# Side-chain swaps in a minibinder against a Paenibacillus ABC transporter substrate-binding protein

Target, the Paenibacillus ABC transporter substrate-binding protein: MTKFGEMLGQEDAAKKAIDKFTATFTQAKDQLKGVEGTVAYAQVREKTMWLQGTKYAGHYYEPLGLKPPEQANGDGAELSLEGITKINPDYIFLGYFNYTDKSLPALADEWEKTDVWKSLKAVKANHVYKINGAVAFGYGPISRTYGVNAIVSALKK

Starting binder: SMRELIKILYEDMMGSIKENEDFYKKMSKEEYIKKVSNDLFILGLNNGIVKESQKEEFDKLFKEEYGN

This is the structural model for those sequences.
């Protein structure tokens, strides 16, 4: 295989990922059968946390057979520590925007130190998963394939 | 080509960048290029589109295309 052939193979892989994203979701839905309860997806920034609403993250719900908390219906919302306590989801995905550079601060790191956070159902059950939010909450098929794979990997452990 | 792969990955991620413009606007141009190149490479790497050995070339070409 030449360098030219290797480069063409990589372009084909990119196009294949785009073309196969529907099949990826169908396979993931089957793999995630048996997951019960609500799943929250949150963007983690320096000074804010955002609950991803079904308008923007719905592809990680119904197509995967996963349930949003009621508060995630629609646009989503900025989260407070009190807000996430009211939601009390069974599973939490923390999508860090500073995932690749830990020198940048993230609000969830401060929340994790509190007894309020530690009392969350998902925290007690060890169902809190940290992912690259800048990538996973993308809208393109390659980003969404990354996100689905991260969700399956986390929940099928 | 690597430049074409970078354009495909960047376009795939662009919706998220535009949705979160307030976050990205606070960065210097240099910080933006470094962060976005890293994230795009992670996207490509985890999808089997690029190899770890291509990181330096990827970052160089991203900066050439979008850095000025």
């Amino acid at each position: 295989m030449t360098k030219f052939g290797e480069m063409l193979g990589q372009e084909d892989a990119a196009k294949k990922a785009i073309d196969k994203f529907t099949a990826t979701f169908t396979q993931a839905k089957d793999q995630l059968k048996g997951v019960e309860g609500t799943v929250a997806y949150a963007q983690v920034r320096e000074k804010t946390m955002w609950l991803q609403g079904t308008k923007y993250a719905g592809h990680y719900y119904e197509p995967l057979g996963l349930k949003p908390p009621e508060q995630a219906n629609g646009d989503g919302a900025e989260l407070s520590l009190e807000g996430i306590t009211k939601i009390n989801p069974d599973y939490i995905f923390l999508g860090y925007f500073n995932y690749t550079d830990k020198s940048l601060p993230a609000l969830a790191d401060e929340w994790e130190k509190t007894d309020v956070w530690k009392s969350l159902k998902a925290v007690k059950a060890n169902h809190v998963y940290k992912i690259n939010g800048a990538v996973a909450f993308g809208y393109g098929p390659i980003s969404r394939t990354y996100g689905v794979n991260a969700i399956v990997s986390a929940l099928k452990k | 080509s690597m430049r074409e792969l970078i354009k495909i990955l960047y376009e795939d991620m662009m919706g998220s960048i535009k949705e979160n413009e307030d976050f990205y606007k606070k960065m210097s141009k240099e910080e933006y290029i470094k962060k976005v190149s890293n994230d795009l490479f992670i996207l490509g790497l985890n999808n089997g589109i690029v190899k770890e050995s291509q990181k330096e070339e990827f970052d160089k070409l991203f900066k050439e295309e979008y850095g000025n």

All structures and binding effects below were computational predictions, with no experimental measurement behind them.

## Helix 1 and the target's Ala134–Ser143 stretch

The first mutant combined D12V and Q54N. Binder Asp12, in helix 1, had hydrogen-bonded to target Gly140, Ile142 and Ser143, and Gln54, in helix 3, to target Gln10. The predicted outcome was a large decline, and no reliable complex emerged. Valine has no side-chain hydrogen bonds to offer, although the shortening at position 54 may also have mattered.

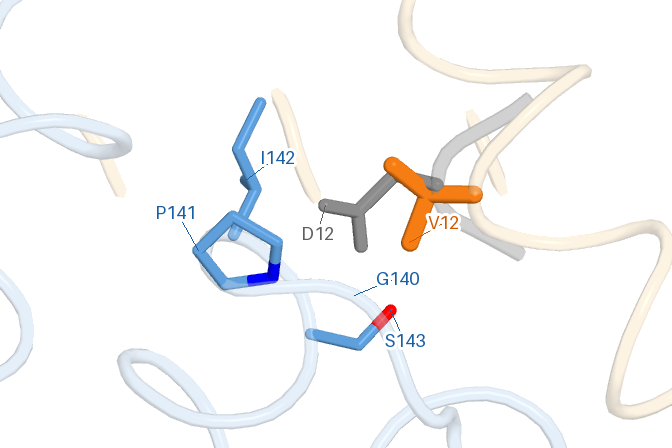
D12V overlaid on the earlier pose near target Gly140, Ile142 and Ser143, with the old side chain gray, the new one orange and target residues blue. Dashes in these pictures mark polar contacts in a single prediction; the discussion ignores those that don't recur across predictions.

M13F replaced a helix 1 methionine that rested on target Ala134. This mutant was predicted to stick far better than the starting binder and became the working design. Phe13 covered both Ala134 and Val135, suggesting that a broad ring suited this nonpolar patch. Binder Ser16, Tyr24 and Lys35 also gained contacts, while Asp22 lost its salt bridge to target Arg45.

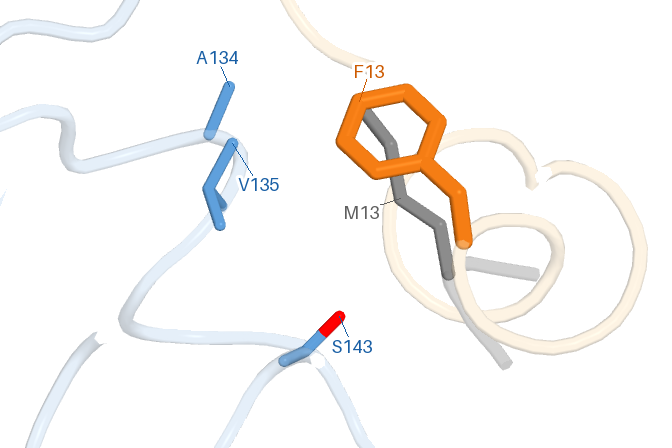
M13F beside target Ala134, Val135 and Ser143.

E19Q neutralized a helix 1 glutamate hydrogen-bonded to target Tyr139. Predicted binding was about on par with the working design, which was retained. Gln19 bonded instead to target Gln43 and the Phe137 backbone, apparently an even trade.

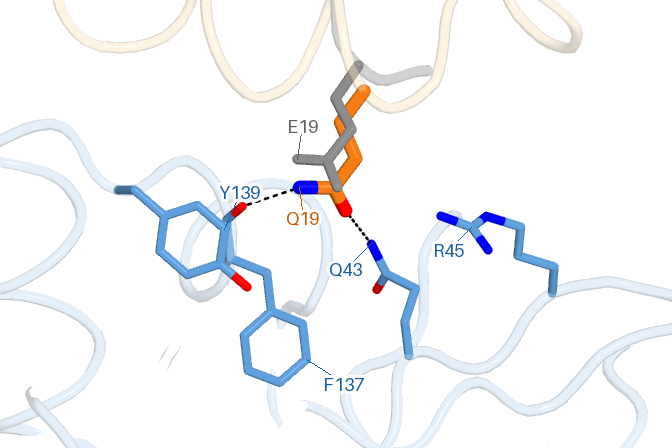
E19Q among target Gln43, Arg45, Phe137 and Tyr139.

S16Y and Y24W enlarged two helix 1 residues: Ser16, bonded to the backbone of target Ala134, and Tyr24, lying against target Phe97. The modelled grip loosened greatly, and the pair was dropped. No dependable placement was found. Tyrosine may have crowded the serine's niche, but neither swap was tested alone.

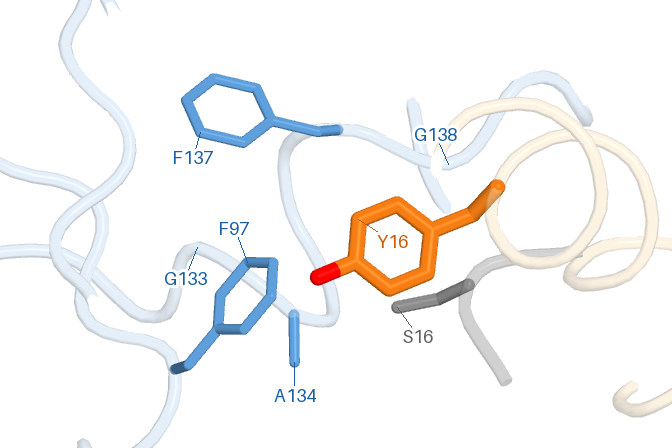
S16Y near target Phe97, Ala134 and Phe137.

## Helix 2 and its surroundings

K35Q changed a helix 2 lysine that touched target Phe97 and Asn98 and bonded to the Phe97 backbone. The computed result was a steep decline, so Lys35 stayed. The binding mode became uncertain, leaving no contacts to explain the loss.

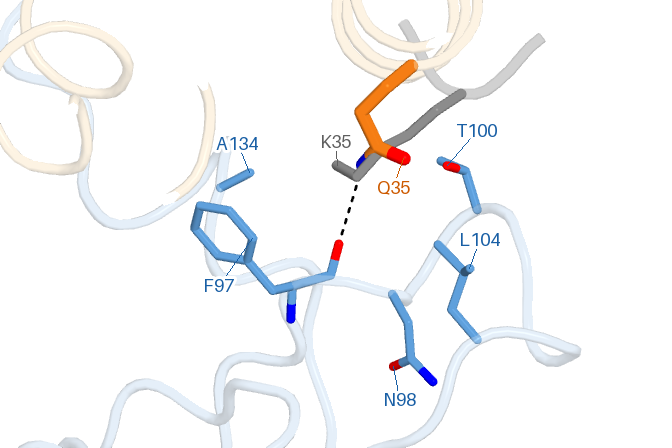
K35Q near target Phe97, Asn98 and Thr100.

E4N and I49S altered binder Glu4, which had no stable partner, and Ile49, a loop residue against target Ile142. This mutant was expected to bind far worse than the working design and was discarded. Asn4 bonded to target Glu11, while Ser49 touched Gln10 instead of Ile142. Lost nonpolar cover, including contacts from binder Leu5, Lys35 and Ile42, plausibly outweighed the gains.

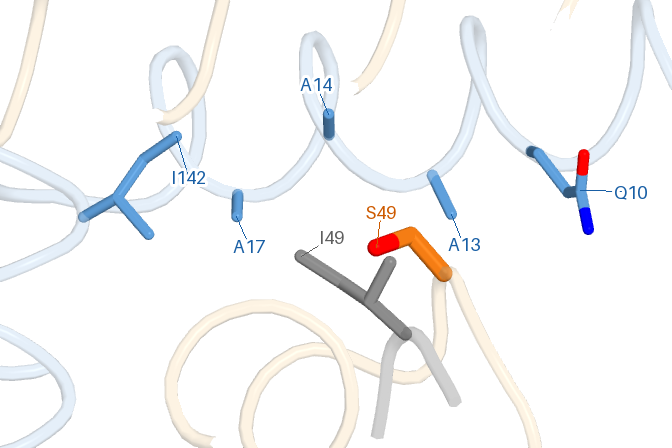
I49S near target Gln10, Ala14 and Ile142.

The next mutant carried F23I, K35V, N46H and E65Q. Binder Phe23 had lain against target Arg45 and Phe97, Lys35 against Phe97 and Asn98, and Asn46 against Tyr146 and Asn149; Glu65 had no lasting contact. Predicted binding fell far below that of the working design, and none was kept. With three interface positions changed and no credible complex, the cause could not be assigned.

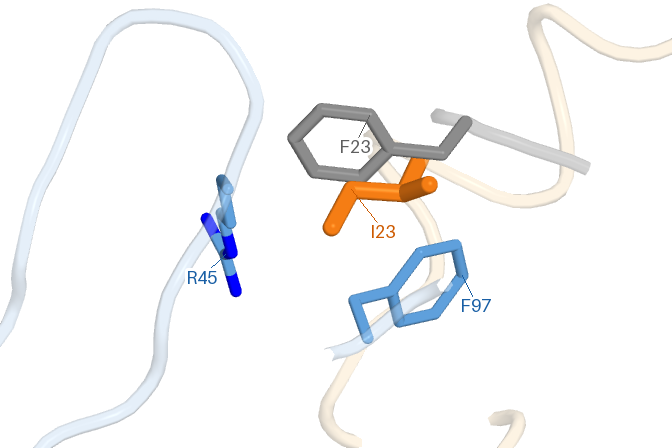
F23I beside target Arg45 and Phe97.

D39N removed the charge from a helix 2 aspartate that bonded to target Asn132 and touched Val135. The predicted hold weakened sharply, and Asp39 was retained. The binder could not be placed with confidence. Because the two side chains are similar in shape, the carboxylate's charge or its stronger hydrogen-bond acceptance probably mattered.

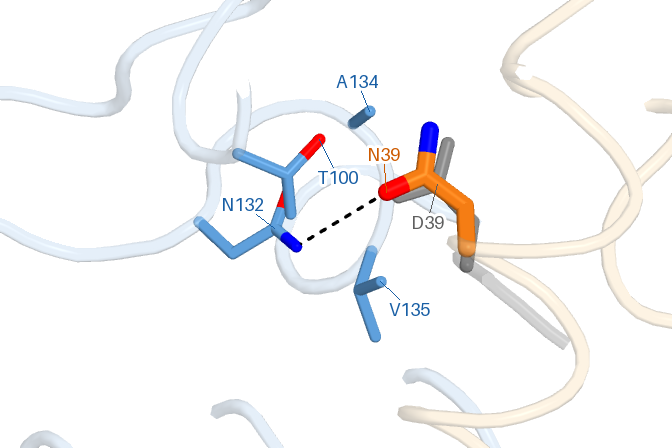
D39N near target Asn132, Ala134 and Val135.

## The two helices across target Phe97 and Ile142

L5R, G15R, Y24M and L43E were introduced together. Binder Leu5 had touched target Gln10, Gly15 had grazed Tyr139, Tyr24 had met Phe97, and Leu43 had sat on Val135, Ile142 and Ser143. A large decline was predicted, and the set was rejected. No settled arrangement emerged. Placing Glu43 on a mostly nonpolar surface was one plausible cost among several.

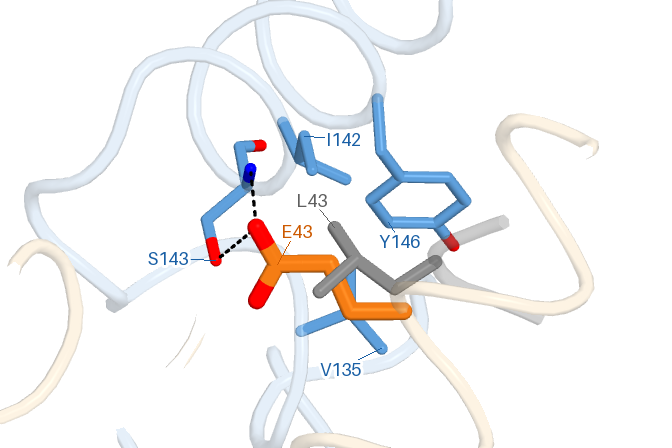
L43E near target Val135, Ile142 and Ser143.

Another mutant combined L9M, D12I, K35Y and N38K. Binder Leu9 and Asp12 had contacted target Ile142, Lys35 had met Phe97 and Asn98, and Asn38 had touched Thr100. It was modelled as sticking far worse than the working design and went no further. Its position was unresolved; the loss of Asp12's hydrogen bonds was again a suspect.

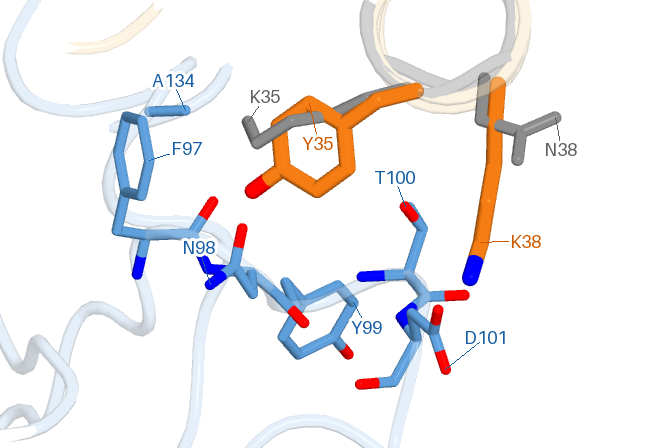
K35Y and N38K overlaid on the earlier pose near target Phe97, Asn98 and Thr100.

E19Q and K35Q returned alongside F23E and N46S. Binder Glu19 had bonded to target Tyr139, Lys35 to the Phe97 backbone and Asn46 to Asn149, while Phe23 had covered Arg45 and Phe97. Predicted binding was better, and this mutant became the working design.

Gln19 bonded to target Arg45, Phe137 and Tyr139, and Gln35 preserved the Phe97 backbone bond. Glu23 stayed against Arg45 and Phe97, despite the like charge of nearby target Glu46, and Ser46 touched Tyr146 without bonding to Asn149. No single swap could be credited. Since K35Q alone had fared badly, its effect seemed to depend on its companions.

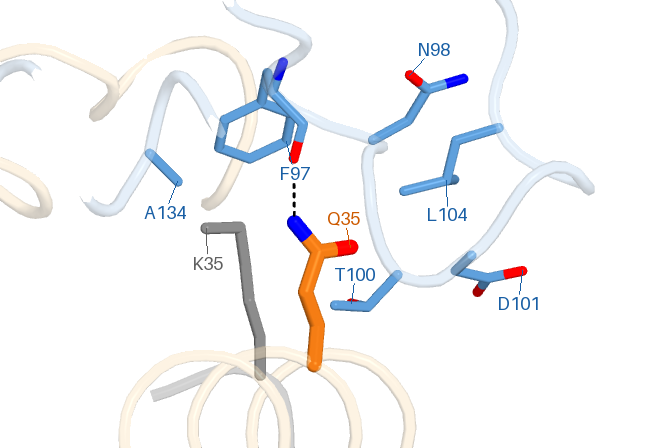
K35Q near target Phe97, Asn98 and Thr100.

F13M and Y24I removed two helix 1 rings, Phe13 on target Ala134 and Val135 and Tyr24 on Phe97. The computed grip loosened greatly, so both rings stayed. Met13 still reached both partners, but Ile24 had no stable contact, and binder Gln35 no longer lay against Phe97. Thinner cover of both patches was a likely cause.

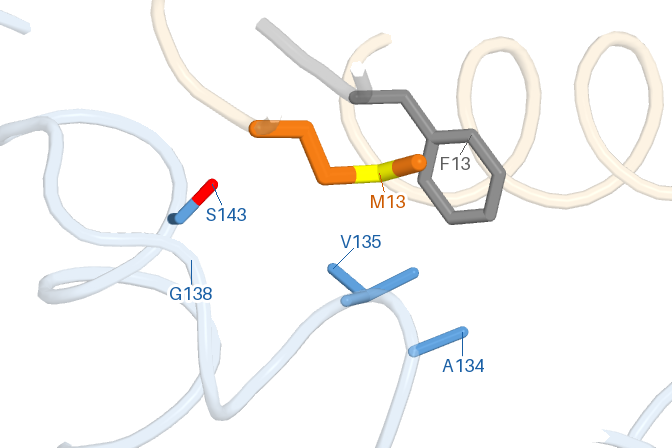
F13M beside target Ala134, Val135 and Ser143.

D12S shortened the binder aspartate that bonded to the backbones of target Ile142 and Ser143 and to the Ser143 side chain. The predicted outcome was a large decline, and the swap was dropped. No trustworthy complex formed. These target residues lie near the start of a helix, where exposed backbone NH groups welcome a carboxylate, and serine probably could not substitute.

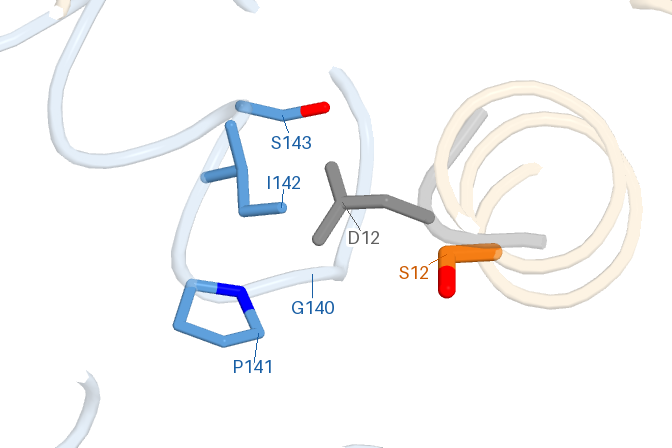
D12S overlaid on the earlier pose near target Gly140, Ile142 and Ser143.

## From target Arg45 to Tyr146 and the rim

N20W replaced a helix 1 asparagine that bonded to target Arg45 and touched Phe97. The mutant was predicted to stick worse than the working design and was set aside. Trp20 spread across target Gln43, Arg45, Phe97, Ala134 and Phe137 and bonded to the Gly133 backbone. The wider contact apparently did not offset the lost Arg45 bond or the cost of fitting a bulky ring.

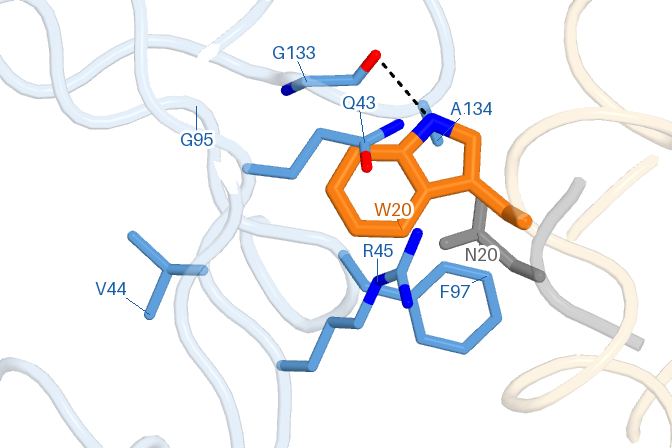
N20W among target Gln43, Arg45, Phe97 and Gly133.

D12S was then combined with E23P, Y24S and D39L. Binder Asp12 had bonded to target Ile142 and Ser143 and Asp39 to Asn132, while Glu23 and Tyr24 had flanked Phe97. Expected binding was far worse, and the working design stood. The complex was poorly defined, as with D12S alone, and proline may additionally have disturbed helix 1.

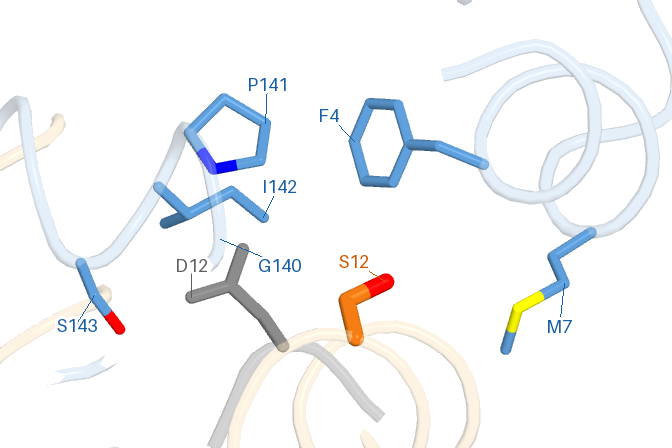
D12S overlaid on the earlier pose near target Gly140, Pro141, Ile142 and Ser143.

N20Y and L43F put rings in place of binder Asn20, bonded to target Arg45, and Leu43, seated on Val135, Ile142 and Ser143. The modelled hold slackened severely, and neither was kept. No convincing fit was found, perhaps because one or both sites lacked room.

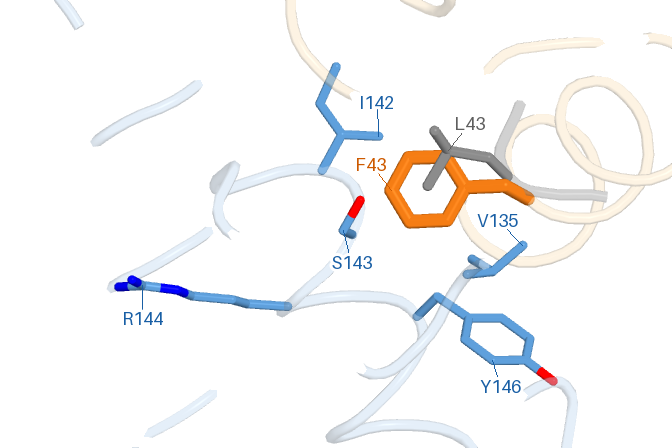
L43F overlaid on the earlier pose near target Val135, Ile142 and Tyr146.

K26L and S46T altered binder Lys26, salt-bridged to target Glu46, and binder Ser46, against target Tyr146. Essentially no change was predicted, and the working design was retained. Leu26 had no lasting partner, while Thr46 stayed on Tyr146. Binder Glu23 no longer approached target Glu46, so reduced repulsion may have balanced the lost bridge.

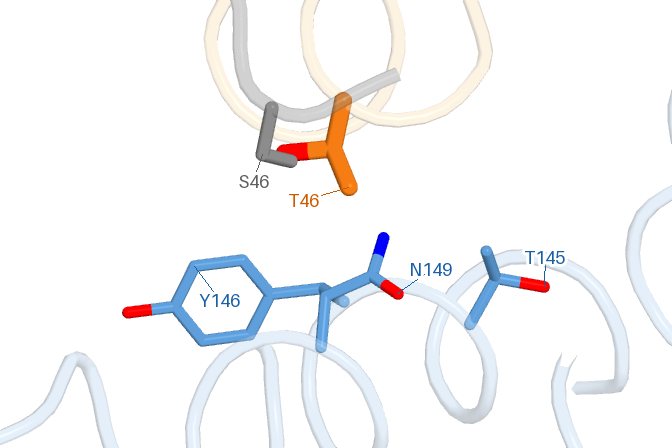
S46T beside target Thr145, Tyr146 and Asn149.

E11V and N20D changed binder Glu11, salt-bridged to target Lys3, and Asn20, which met Arg45 and Phe97. This mutant was predicted to bind far worse and was discarded. Val11 made no stable contact, whereas Asp20 formed a salt bridge with Arg45 and bonded to target Gln43. Losing the Lys3 bridge or partly burying a new charge could have been responsible.

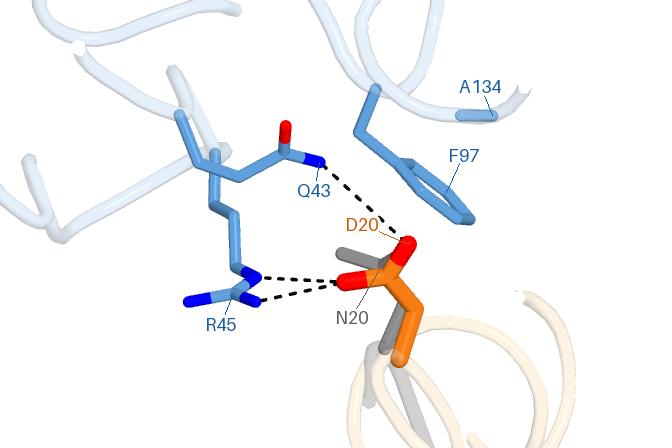
N20D among target Gln43, Arg45 and Phe97.

E4K and L43M replaced binder Glu4, still without a steady partner, and Leu43, on target Val135, Ile142 and Ser143. Predicted binding was better than that of the working design, and both were adopted. Lys4 formed a salt bridge with target Glu6, and Met43 kept the leucine's partners. Binder Gln19 and Ser46 gained bonds to target Gln43 and Asn149, respectively. The added charge pairing, methionine's flexibility or both may have helped.

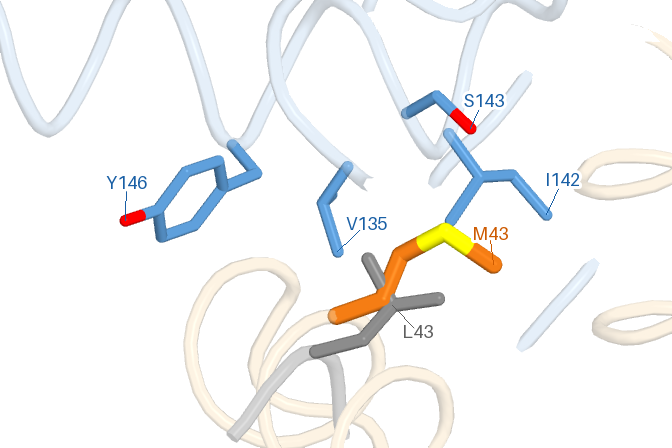
L43M beside target Val135, Ile142, Ser143 and Tyr146.

## The whole interface

The best design carried E4K, M13F, E19Q, F23E, K35Q, L43M and N46S. It was predicted to bind far better than the starting binder, with a confidently modelled interface.

Final sequence: SMRKLIKILYEDFMGSIKQNEDEYKKMSKEEYIKQVSNDLFIMGLSNGIVKESQKEEFDKLFKEEYGN

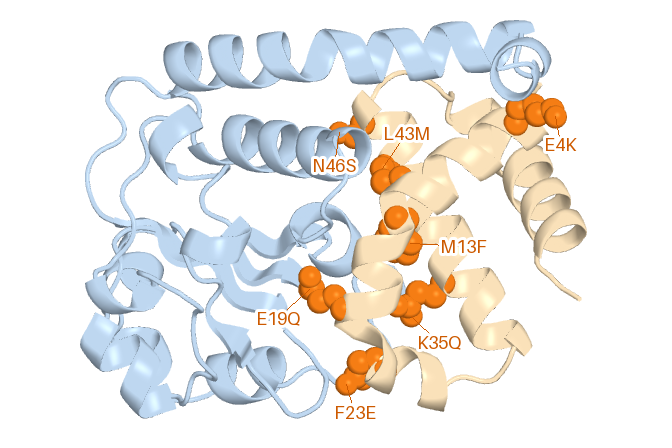
The final complex, with the target pale blue, the binder pale orange and side chains differing from the start as orange spheres.

The predictions favored two aspartates on the binder: Asp12 against target Ile142 and Ser143, and Asp39 against Asn132. They also favored phenylalanine at binder position 13 over target Ala134 and Val135, and a nonpolar, nonaromatic chain such as methionine or leucine at 43. Around target Phe97, Arg45 and Ala134, the preferred designs kept Tyr24, Asn20 and the small Ser16, although the evidence for 16, 24 and 43 came only from combined swaps.

Lys4 opposite target Glu6, glutamines at 19 and 35, Glu23 and Ser46 were supported only in combination. The predictions argued against replacing either aspartate or introducing K35Q alone, and, less directly, against bulky rings at 16, 20 or 43, charge at 43, and trading Ile49 for a small polar residue.